Side-chain swaps in a nanobody against RNA polymerase subunit sigma-24

The target was RNA polymerase subunit sigma-24 from Micrococcales.

Target sequence: MRRPHVETVLEDVAPALLGYFLRRTSDPDDAADLVGETLAEVWRVSRRMPGEREAARMWVFGVARNTLRHHMRGRVRRDALVSTLGYAIAQATGEVSDDDLDVRNAIAALPVDLAELIRLVHWDGFTLEQTAAHLGIPASTARSRHARAKELLRVALASVVES

Starting nanobody, numbered sequentially along the chain: QVQLVESGGGLVQAGGSLRLSCAASGFTFSDYDMNWFRRAPGKEREFVAAIETDSGKTFYTDSVQGRFTISRDHAKNTVSLQMNSLRPEDTAVYYCAALLPRRYGIKLYWGQGTRVTVSA

Co-folded model of the target and the binder:
């Protein structure tokens, strides 16, 4: 009964998967293409999908991360990834307040690994434990990076608010 | 719609105490890390204290460690800053800020500020 399990997991994950790519690309068409590429890869290797629902969901995000990394290597250098993030945030949120722009700019200015911690935890809804597994780092490292990212945001936000 | 309102500022002599309060309306502050910042005359704004939404863990800048205590009251939807052993250097406008919601994006809300003056 492999097909019904895979279909159920993908139906549950698809909205979050689109959000994941929208936040990490500058072009909504690229995000849609990445969803399609992720789904195709999941089907191709579906025998590897865990039977437990949350493990399967996290496994699909592992496929998504690899798909995104491959996509970024094939387009433009890592500098474009930083620009892509800032652009994608603006597109995904539409019209935003000056305060919202300040925090988004502060996140974009973080070291890339710390910015990704903020995105995974606060936008993608990952626990710190899931974030650690997703990134292939120890849980203690994910916790300390998350704390450091928040510290840097507080410093950046203190210096930005001039009005 | 969404609003943070600080209160409790005023004039106090050095060595004295004040308790600042920040009331939230239009959202549940327990979904956010809550922060206090301050701006002293002629200086840039600086971080003072924070309390994390899930863990309740608190953080303080070095100059206030041991003198200031951040806390929150879930029933009143408020966060407070108890300021003891005040010094003239603590004179500033104090701002409440809500940052990093538990879910659904990254938001920042600022209050308008409350003035604290510590006289020698």
């Amino acid at each position: 009964m492999r097909r019904p399990h895979v279909e159920t997991v993908l139906e549950d994950v698809a909205p979050a998967l689109l959000g994941y790519f929208l936040r990490r690309t500058s072009d909504p068409d690229d995000a849609a293409d990445l969803v399609g590429e992720t789904l195709a890869e999941v089907w191709r290797v579906s025998r590897r999908m865990p039977g437990e629902r949350e493990a399967a969901r996290m496994w699909v995000f592992g496929v998504a991360r690899n798909t995104l990394r491959h996509h970024m290597r094939g387009r433009v250098r890592r500098d474009a990834l930083v620009s892509t993030l800032g652009y994608a945030i603006a597109q995904a949120t539409g019209e935003v307040s000056d305060d919202d722009l300040d925090v988004r700019n502060a996140i974009a200015a973080l070291p890339v690994d710390l910015a990704e911690l903020i995105r995974l935890v606060h936008w993608d809804g990952f626990t710190l434990e899931q974030t650690a597994a997703h990134l292939g780092i120890p849980a203690s490292t994910a916790r300390s990076r998350h704390a450091r990212a928040k510290e840097l945001l507080r410093v950046a936000l203190a210096s930005v608010v001039e009005s | 719609q969404v609003q943070l309102v600080e209160s409790g500022g005023g004039l106090v002599q050095a060595g004295g105490s004040l308790r600042l309060s920040c009331a939230a309306s239009g959202f549940t502050f327990s979904d956010y890390d809550m922060n206090w910042f301050r701006r002293a005359p002629g200086k840039e704004r600086e971080f003072v204290a924070a309390i994390e939404t899930d863990s309740g863990k608190t953080f303080y800048t070095d100059s206030v460690q041991g003198r200031f205590t951040i806390s929150r009251d879930h029933a009143k939807n408020t966060v407070s800053l108890q300021m003891n052993s005040l010094r003239p250097e603590d004179t500033a406008v104090y701002y409440c800020a809500a940052l990093l919601p538990r879910r659904y994006g990254i938001k920042l809300y600022w209050g308008q500020g409350t003035r604290v003056t510590v006289s020698a």

All structures and changes in binding described here were computed predictions, not measurements.

The first mutant put histidine in place of Leu100 and tyrosine in place of Arg103, both in the binder's CDR3 loop, and predicted binding was sharply reduced. Leu100 had rested against the target's His122, Lys150 and Leu153, whereas Arg103 had only grazed His122. The mutant could not be placed reliably on the target. Losing a nonpolar contact may have mattered, but the two effects were inseparable, and the starting design remained the running best.

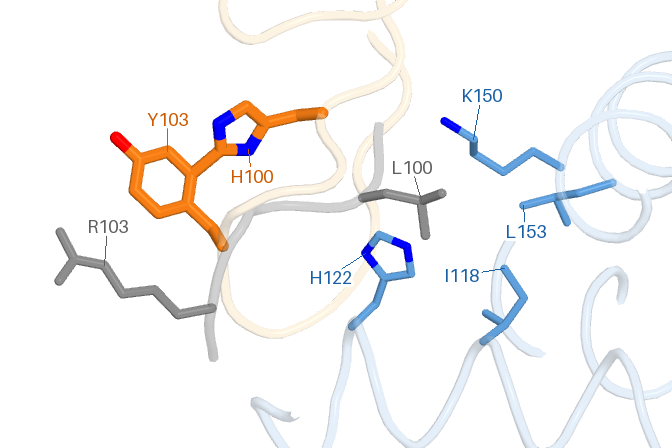
Binder swaps to His100 and Tyr103, with old side chains gray, new ones orange, and target Ile118, His122, Lys150 and Leu153 blue. In every panel, a dashed line is a polar contact in that particular model; the text counts only contacts that most of the models share.

Arginine in place of Lys107 in CDR3 made a better predicted binder. Either residue formed a salt bridge with the target's Asp100, but the mutant added a hydrogen bond to that aspartate from the backbone of binder Leu108. Framework residues Phe37 and Arg45 also gained contacts with target Leu157, so the benefit may have come from how the whole nanobody settled. This mutant became the running best.

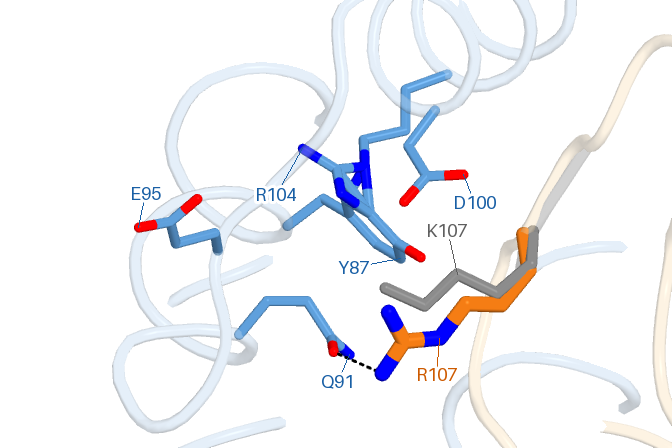
Arginine in place of binder Lys107, with target Glu95, Asp100 and Arg104.

With isoleucine in place of Leu99 and phenylalanine in place of Pro101, both in CDR3, predicted binding improved. Proline had scarcely reached the target's His122, while the aromatic ring lay against His122, Lys150 and Leu153. Binder position 99 gave up its packing on target Leu153, and binder Asp33 and Glu52 gained salt bridges to target Arg154. A broad nonpolar ring plausibly suited a patch made of a histidine, a leucine and the hydrocarbon stem of a lysine, though neither swap was tested alone. Both were carried forward.

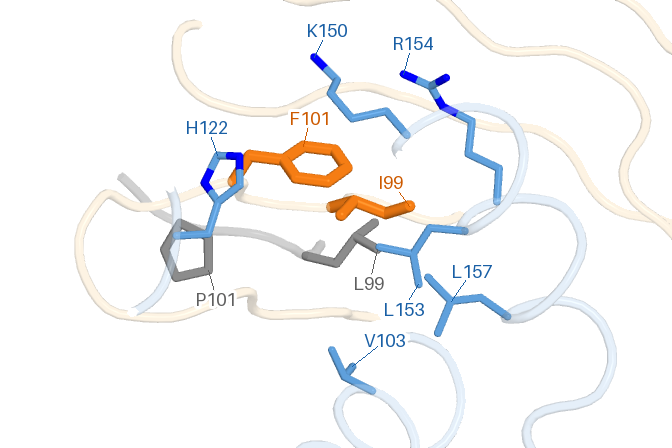
Binder swaps to Ile99 and Phe101, with target His122, Lys150, Leu153, Arg154 and Leu157.

Tyrosine in place of Phe59 in CDR2, with leucine in place of Ile106 in CDR3, gave a poorer predicted binder. Phe59 had leaned on the target's Glu151, whereas tyrosine merely brushed Arg154. Leu106 kept isoleucine's contacts with target Val103 and Trp123 but lost His122, suggesting that side-chain branching might matter there. Either loss could have contributed, and both swaps were dropped.

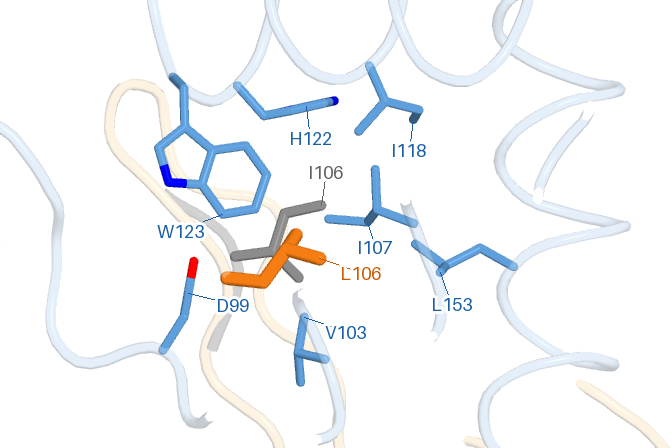
Leucine in place of binder Ile106, with target Val103, Ile107, His122 and Trp123.

Aspartate in place of Phe101 and histidine in place of Leu108, both in CDR3, greatly reduced predicted binding. Phe101 had covered the target's His122, Lys150 and Leu153, and Leu108 had touched its Val103. No dependable complex emerged, perhaps because two nonpolar contacts had turned polar at once. The running best was retained.

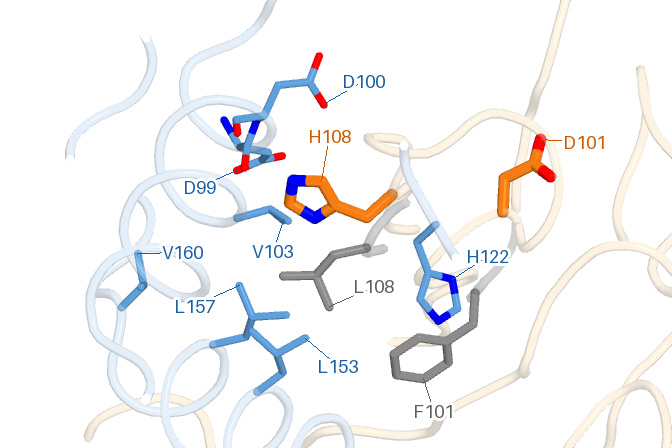
Binder swaps to Asp101 and His108, with target Val103, His122, Leu153 and Leu157.

The mutant with tyrosine in place of Ala50 in CDR2 and tryptophan in place of Ile99 in CDR3 was a poorer predicted binder. Tryptophan reached much more of the target than isoleucine had, lying against Val103, Leu153, Arg154 and Leu157, and tyrosine kept alanine's contact with Arg154. In the binder's framework, however, Phe47 lost its contact with target Arg154, and Arg45 lost hydrogen bonds to the target backbone at Ala158 and Val160. The added bulk seemed to win local contacts at the expense of others, and it was not kept.

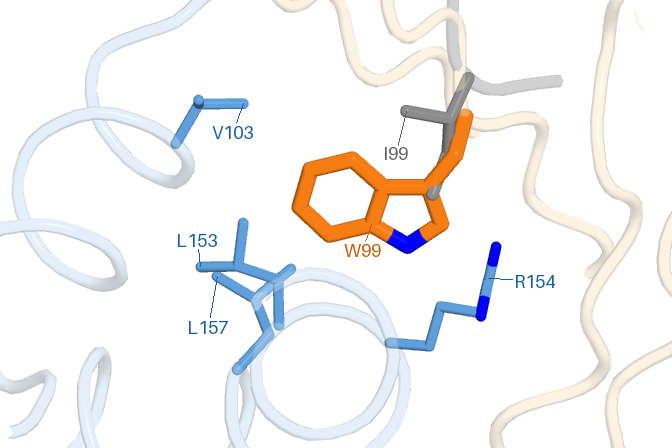
Tryptophan in place of binder Ile99, with target Val103, Leu153, Arg154 and Leu157.

Glycine in place of Arg102, with lysine restored in place of Arg107, improved predicted binding. Within CDR3, position 102 kept its backbone hydrogen bond to the target's His122, and position 107 by now made only glancing contact with target Asp100 as either residue. Binder Phe101 gained a backbone hydrogen bond to His122 while leaving target Leu153. Glycine's flexibility may have let the loop fit around the histidine, although its share of the gain was not isolated. This mutant became the running best.

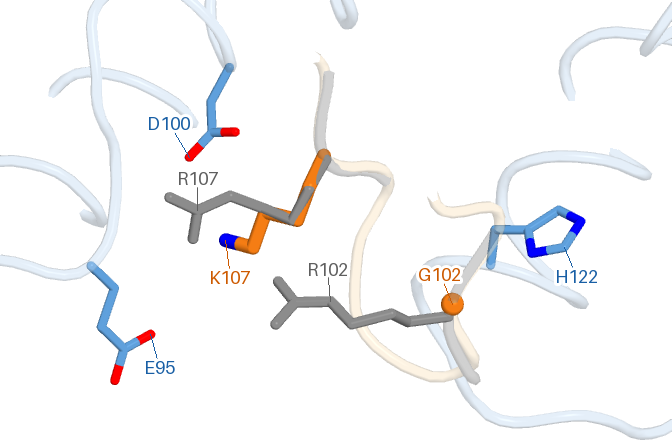
Binder swaps to Gly102 and Lys107, with target Glu95, Asp100 and His122.

Asparagine in place of Phe101 and leucine in place of Gly105, both in CDR3, produced a much poorer predicted binder. Both original residues had hydrogen-bonded to the target's His122 through their backbones, and the ring had rested on His122 and Lys150. The mutant's position was too uncertain to interpret, leaving lost packing and a crowded loop as possible causes. Neither swap was adopted.

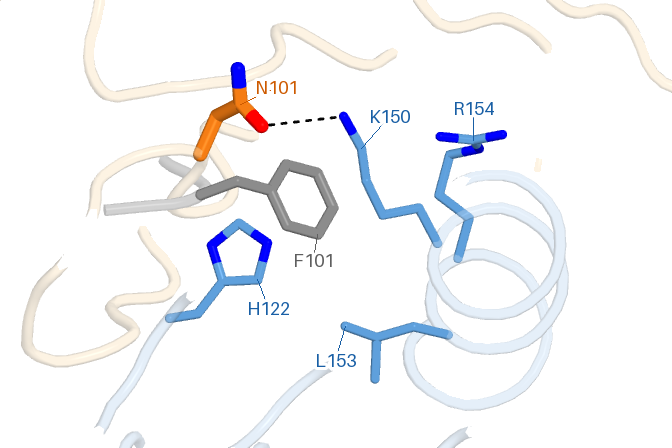
Asparagine in place of binder Phe101, with target His122, Lys150, Leu153 and Arg154.

Leucine in place of Phe59 in CDR2 left predicted binding essentially unchanged. Both side chains only skimmed the target's Arg154, as might be expected of a position at the rim of the interface. Binder Asn35 and Phe101 picked up contacts with that arginine to no evident benefit, and the running best kept Phe59.

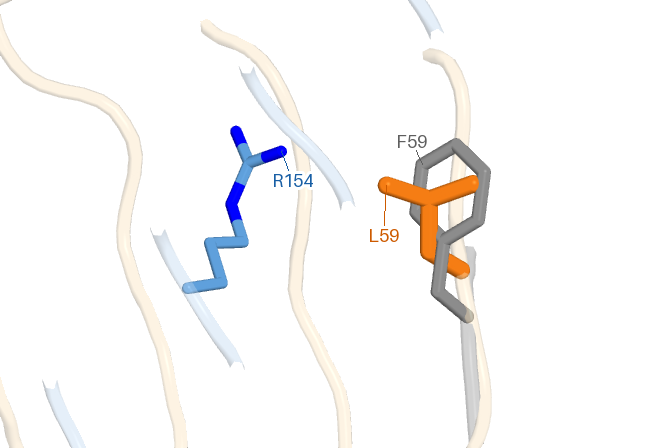
Leucine in place of binder Phe59, with target Arg154.

With arginine in place of Gly102 and proline in place of Ile106 in CDR3, predicted binding fell steeply. Arg102 made a salt bridge with the target's Asp100, and proline touched its Val103, Ile107 and Trp123, but the nanobody shifted. Binder positions 101 and 102 lost their backbone hydrogen bonds to target His122, Arg103 lost its backbone pairing with target Gly125, and Glu52 lost its bridge to target Arg154. Since earlier running bests had accommodated Arg102, proline's constrained backbone was the likelier cause. The pair was discarded.

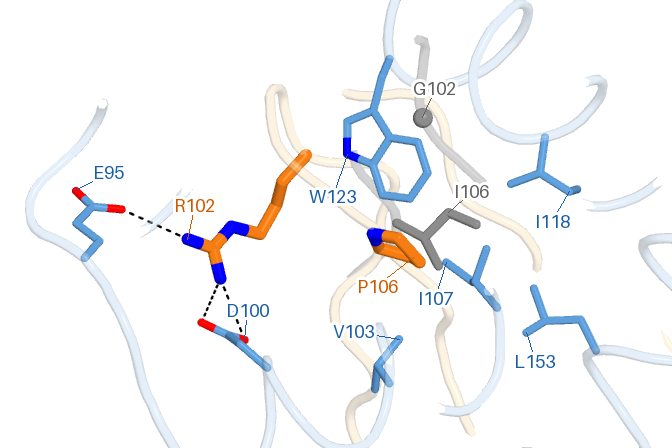
Binder swaps to Arg102 and Pro106, with target Asp100, Val103, Ile107 and Trp123.

Lysine in place of Arg103 together with arginine in place of Ile106 made a far poorer predicted binder, for which no trustworthy arrangement was found. In CDR3, Arg103 had bonded to the target's Gly125, and Ile106 had nestled against its Val103, His122 and Trp123. Burying a charge in that largely nonpolar patch would probably be costly. The running best stood.

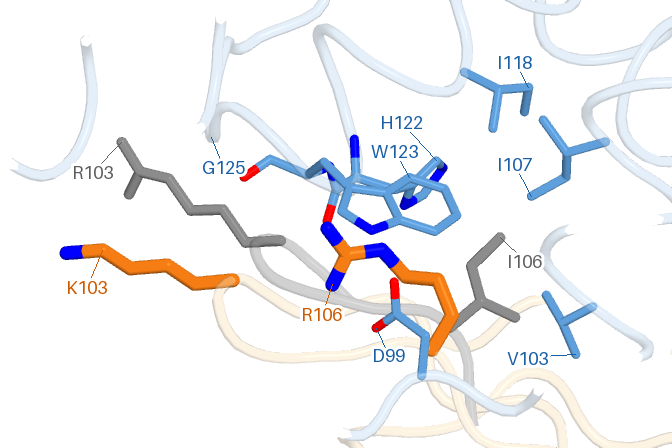
Binder swaps to Lys103 and Arg106, with target Val103, His122, Trp123 and Gly125.

Tyrosine in place of Asn35 in CDR1 and glutamate in place of Phe101 in CDR3 reduced predicted binding severely. Asn35 had been just within reach of the target's Arg154, and the mutant gave no reliable contacts to compare. An acid might seem a good partner for target Lys150, but it would lack the flat face that phenylalanine laid against that residue and His122. The bulkier tyrosine may also have interfered, and neither swap was kept.

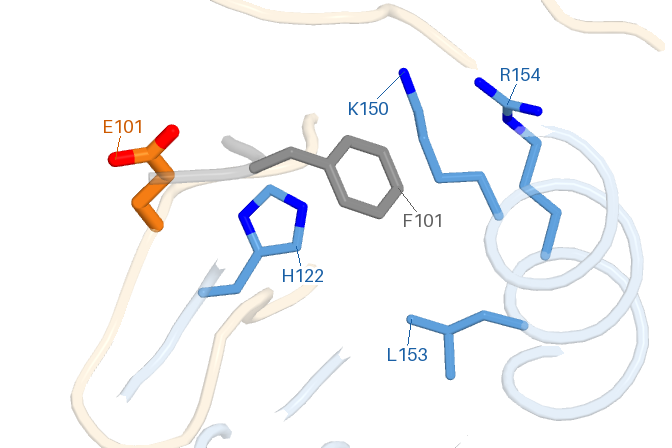
Glutamate in place of binder Phe101, overlaid on the running best's pose, with target His122, Lys150, Leu153 and Arg154.

Glutamate in place of Ala50 in CDR2, paired with glutamine in place of Phe101, yielded a much poorer predicted binder that was set aside. Alanine had sat against the target's Arg154, but whether glutamate could pair with it was unclear, because the complex was not modelled convincingly. Every polar replacement for binder Phe101 had accompanied a large loss, which pointed to a need for nonpolar packing there, although each came with a second swap.

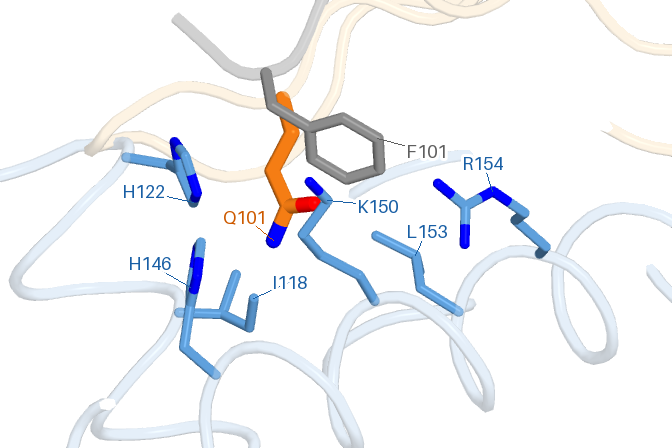
Glutamine in place of binder Phe101, overlaid on the running best's pose, with target His122, Lys150, Leu153 and Arg154.

Aspartate in place of Glu52 in CDR2 made little difference to predicted binding. The shorter acid preserved the salt bridges to the target's Lys150 and Arg154, whose long, flexible side chains could presumably adjust to its reach. The running best kept Glu52.

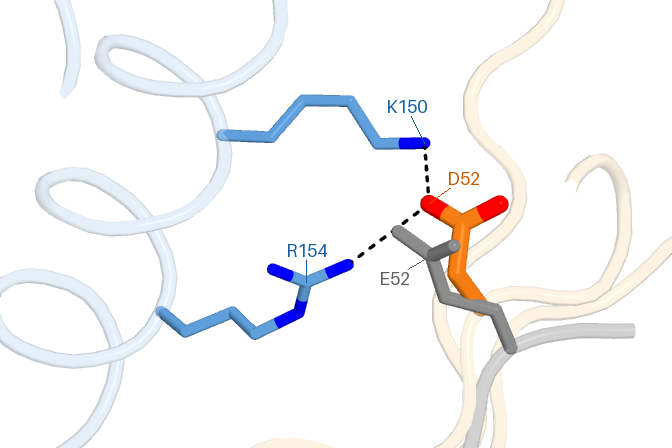
Aspartate in place of binder Glu52, with target Lys150 and Arg154.

When CDR3 carried tyrosine in place of Gly102 and glutamine in place of Arg103, predicted binding was greatly reduced. Tyr102 retained the backbone hydrogen bond to the target's His122, but neighbouring Phe101 lost its own. Gln103 still touched and hydrogen-bonded to target Gly125, though the bond between their backbones was gone, and framework Trp110 parted from target Glu162. These changes suggested a less well seated loop without fully explaining so large a drop. The swaps were not retained.

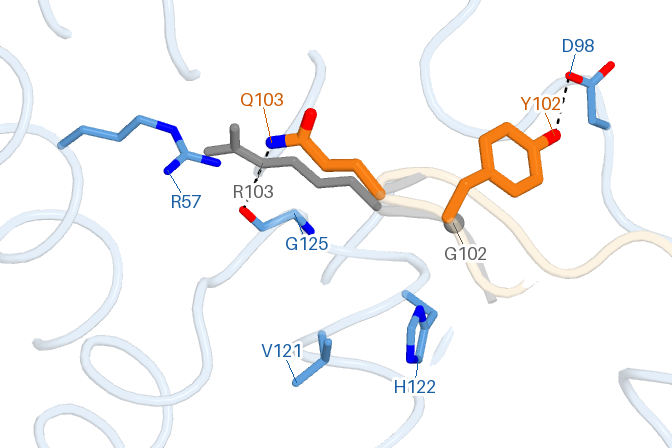
Binder swaps to Tyr102 and Gln103, with target Arg57, Val121, His122 and Gly125.

Aspartate in place of Glu52, this time with lysine in place of Arg103, left predicted binding about level, so the running best did not change. The acid again bridged the target's Lys150 and Arg154. Lysine kept the packing and backbone pairing with target Gly125, while losing both arginine's extra hydrogen bond there and its close approach to the like-charged target Arg57, changes that may have offset each other. This tolerance implicated Arg106 in the earlier mutant that had also carried Lys103.

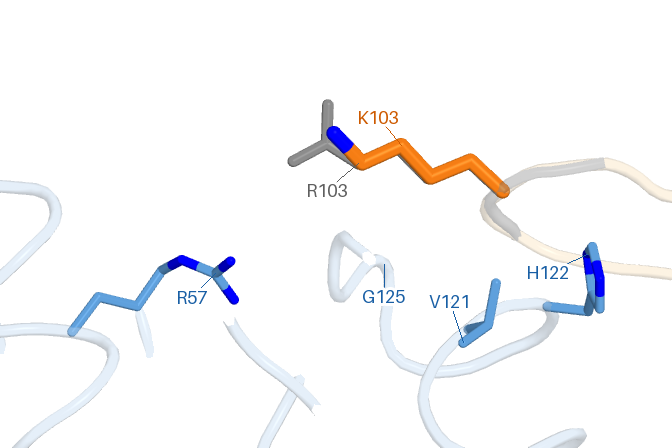
Lysine in place of binder Arg103, with target Arg57, Val121, His122 and Gly125.

Tryptophan in place of Ala50 in CDR2 and threonine in place of Gly102 in CDR3 gave a poorer predicted binder. The two positions kept their respective contacts with the target's Arg154 and His122. Binder Phe101 regained target Leu153, and binder Arg103 added a backbone bond to target Trp123, but Phe101 lost its hydrogen bond to His122 and framework Trp110 left target Glu162. The same losses had accompanied Tyr102, hinting that the loop fitted best with glycine, though tryptophan's bulk could also have counted. Both swaps were dropped.

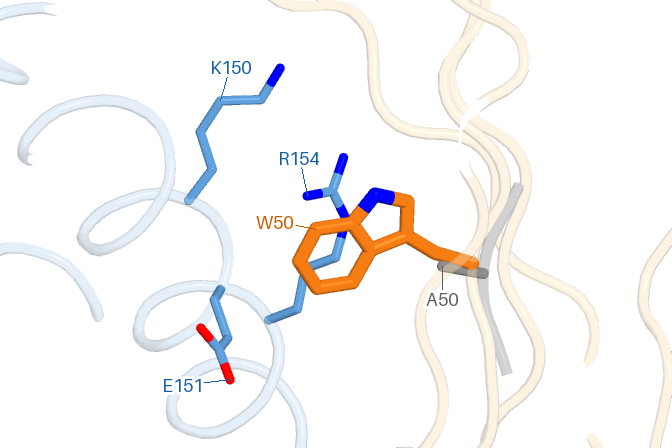
Tryptophan in place of binder Ala50, with target Lys150, Glu151 and Arg154.

The best design overall carried isoleucine in place of Leu99, phenylalanine in place of Pro101 and glycine in place of Arg102, with position 107 back at lysine. It was a far better predicted binder than the starting nanobody, and its interface was modelled with moderate confidence.

Its sequence was: QVQLVESGGGLVQAGGSLRLSCAASGFTFSDYDMNWFRRAPGKEREFVAAIETDSGKTFYTDSVQGRFTISRDHAKNTVSLQMNSLRPEDTAVYYCAAILFGRYGIKLYWGQGTRVTVSA

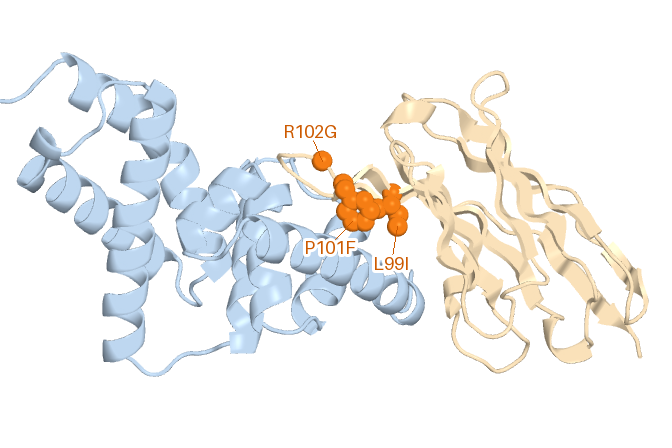
The whole final complex, with the target pale blue, the binder pale orange and side chains that differ from the start as orange spheres.

Against this target, the predictions favored a CDR3 that combined nonpolar packing with backbone hydrogen bonds. That meant an aromatic ring at binder position 101 against target His122 and Lys150, and isoleucine at 106 against target Val103, His122 and Trp123. Glycines at binder positions 102 and 105 bonded to His122 through their backbones, and either arginine or lysine at 103 paired with the backbone of target Gly125. Outside that loop, the favored designs met the target's basic Lys150 and Arg154 with acids, namely Asp33 and either glutamate or aspartate at 52, while binder Phe47 and a small residue at 50 lay against Arg154.

The predictions disfavored mutants with polar residues at binder position 101, charge or proline at 106, large aromatics at 50, or bulkier replacements for the two loop glycines, although these lessons rested on paired swaps. Added contacts brought no predicted gain when they came at the cost of the loop's backbone hydrogen bonds to the target's His122 and Gly125.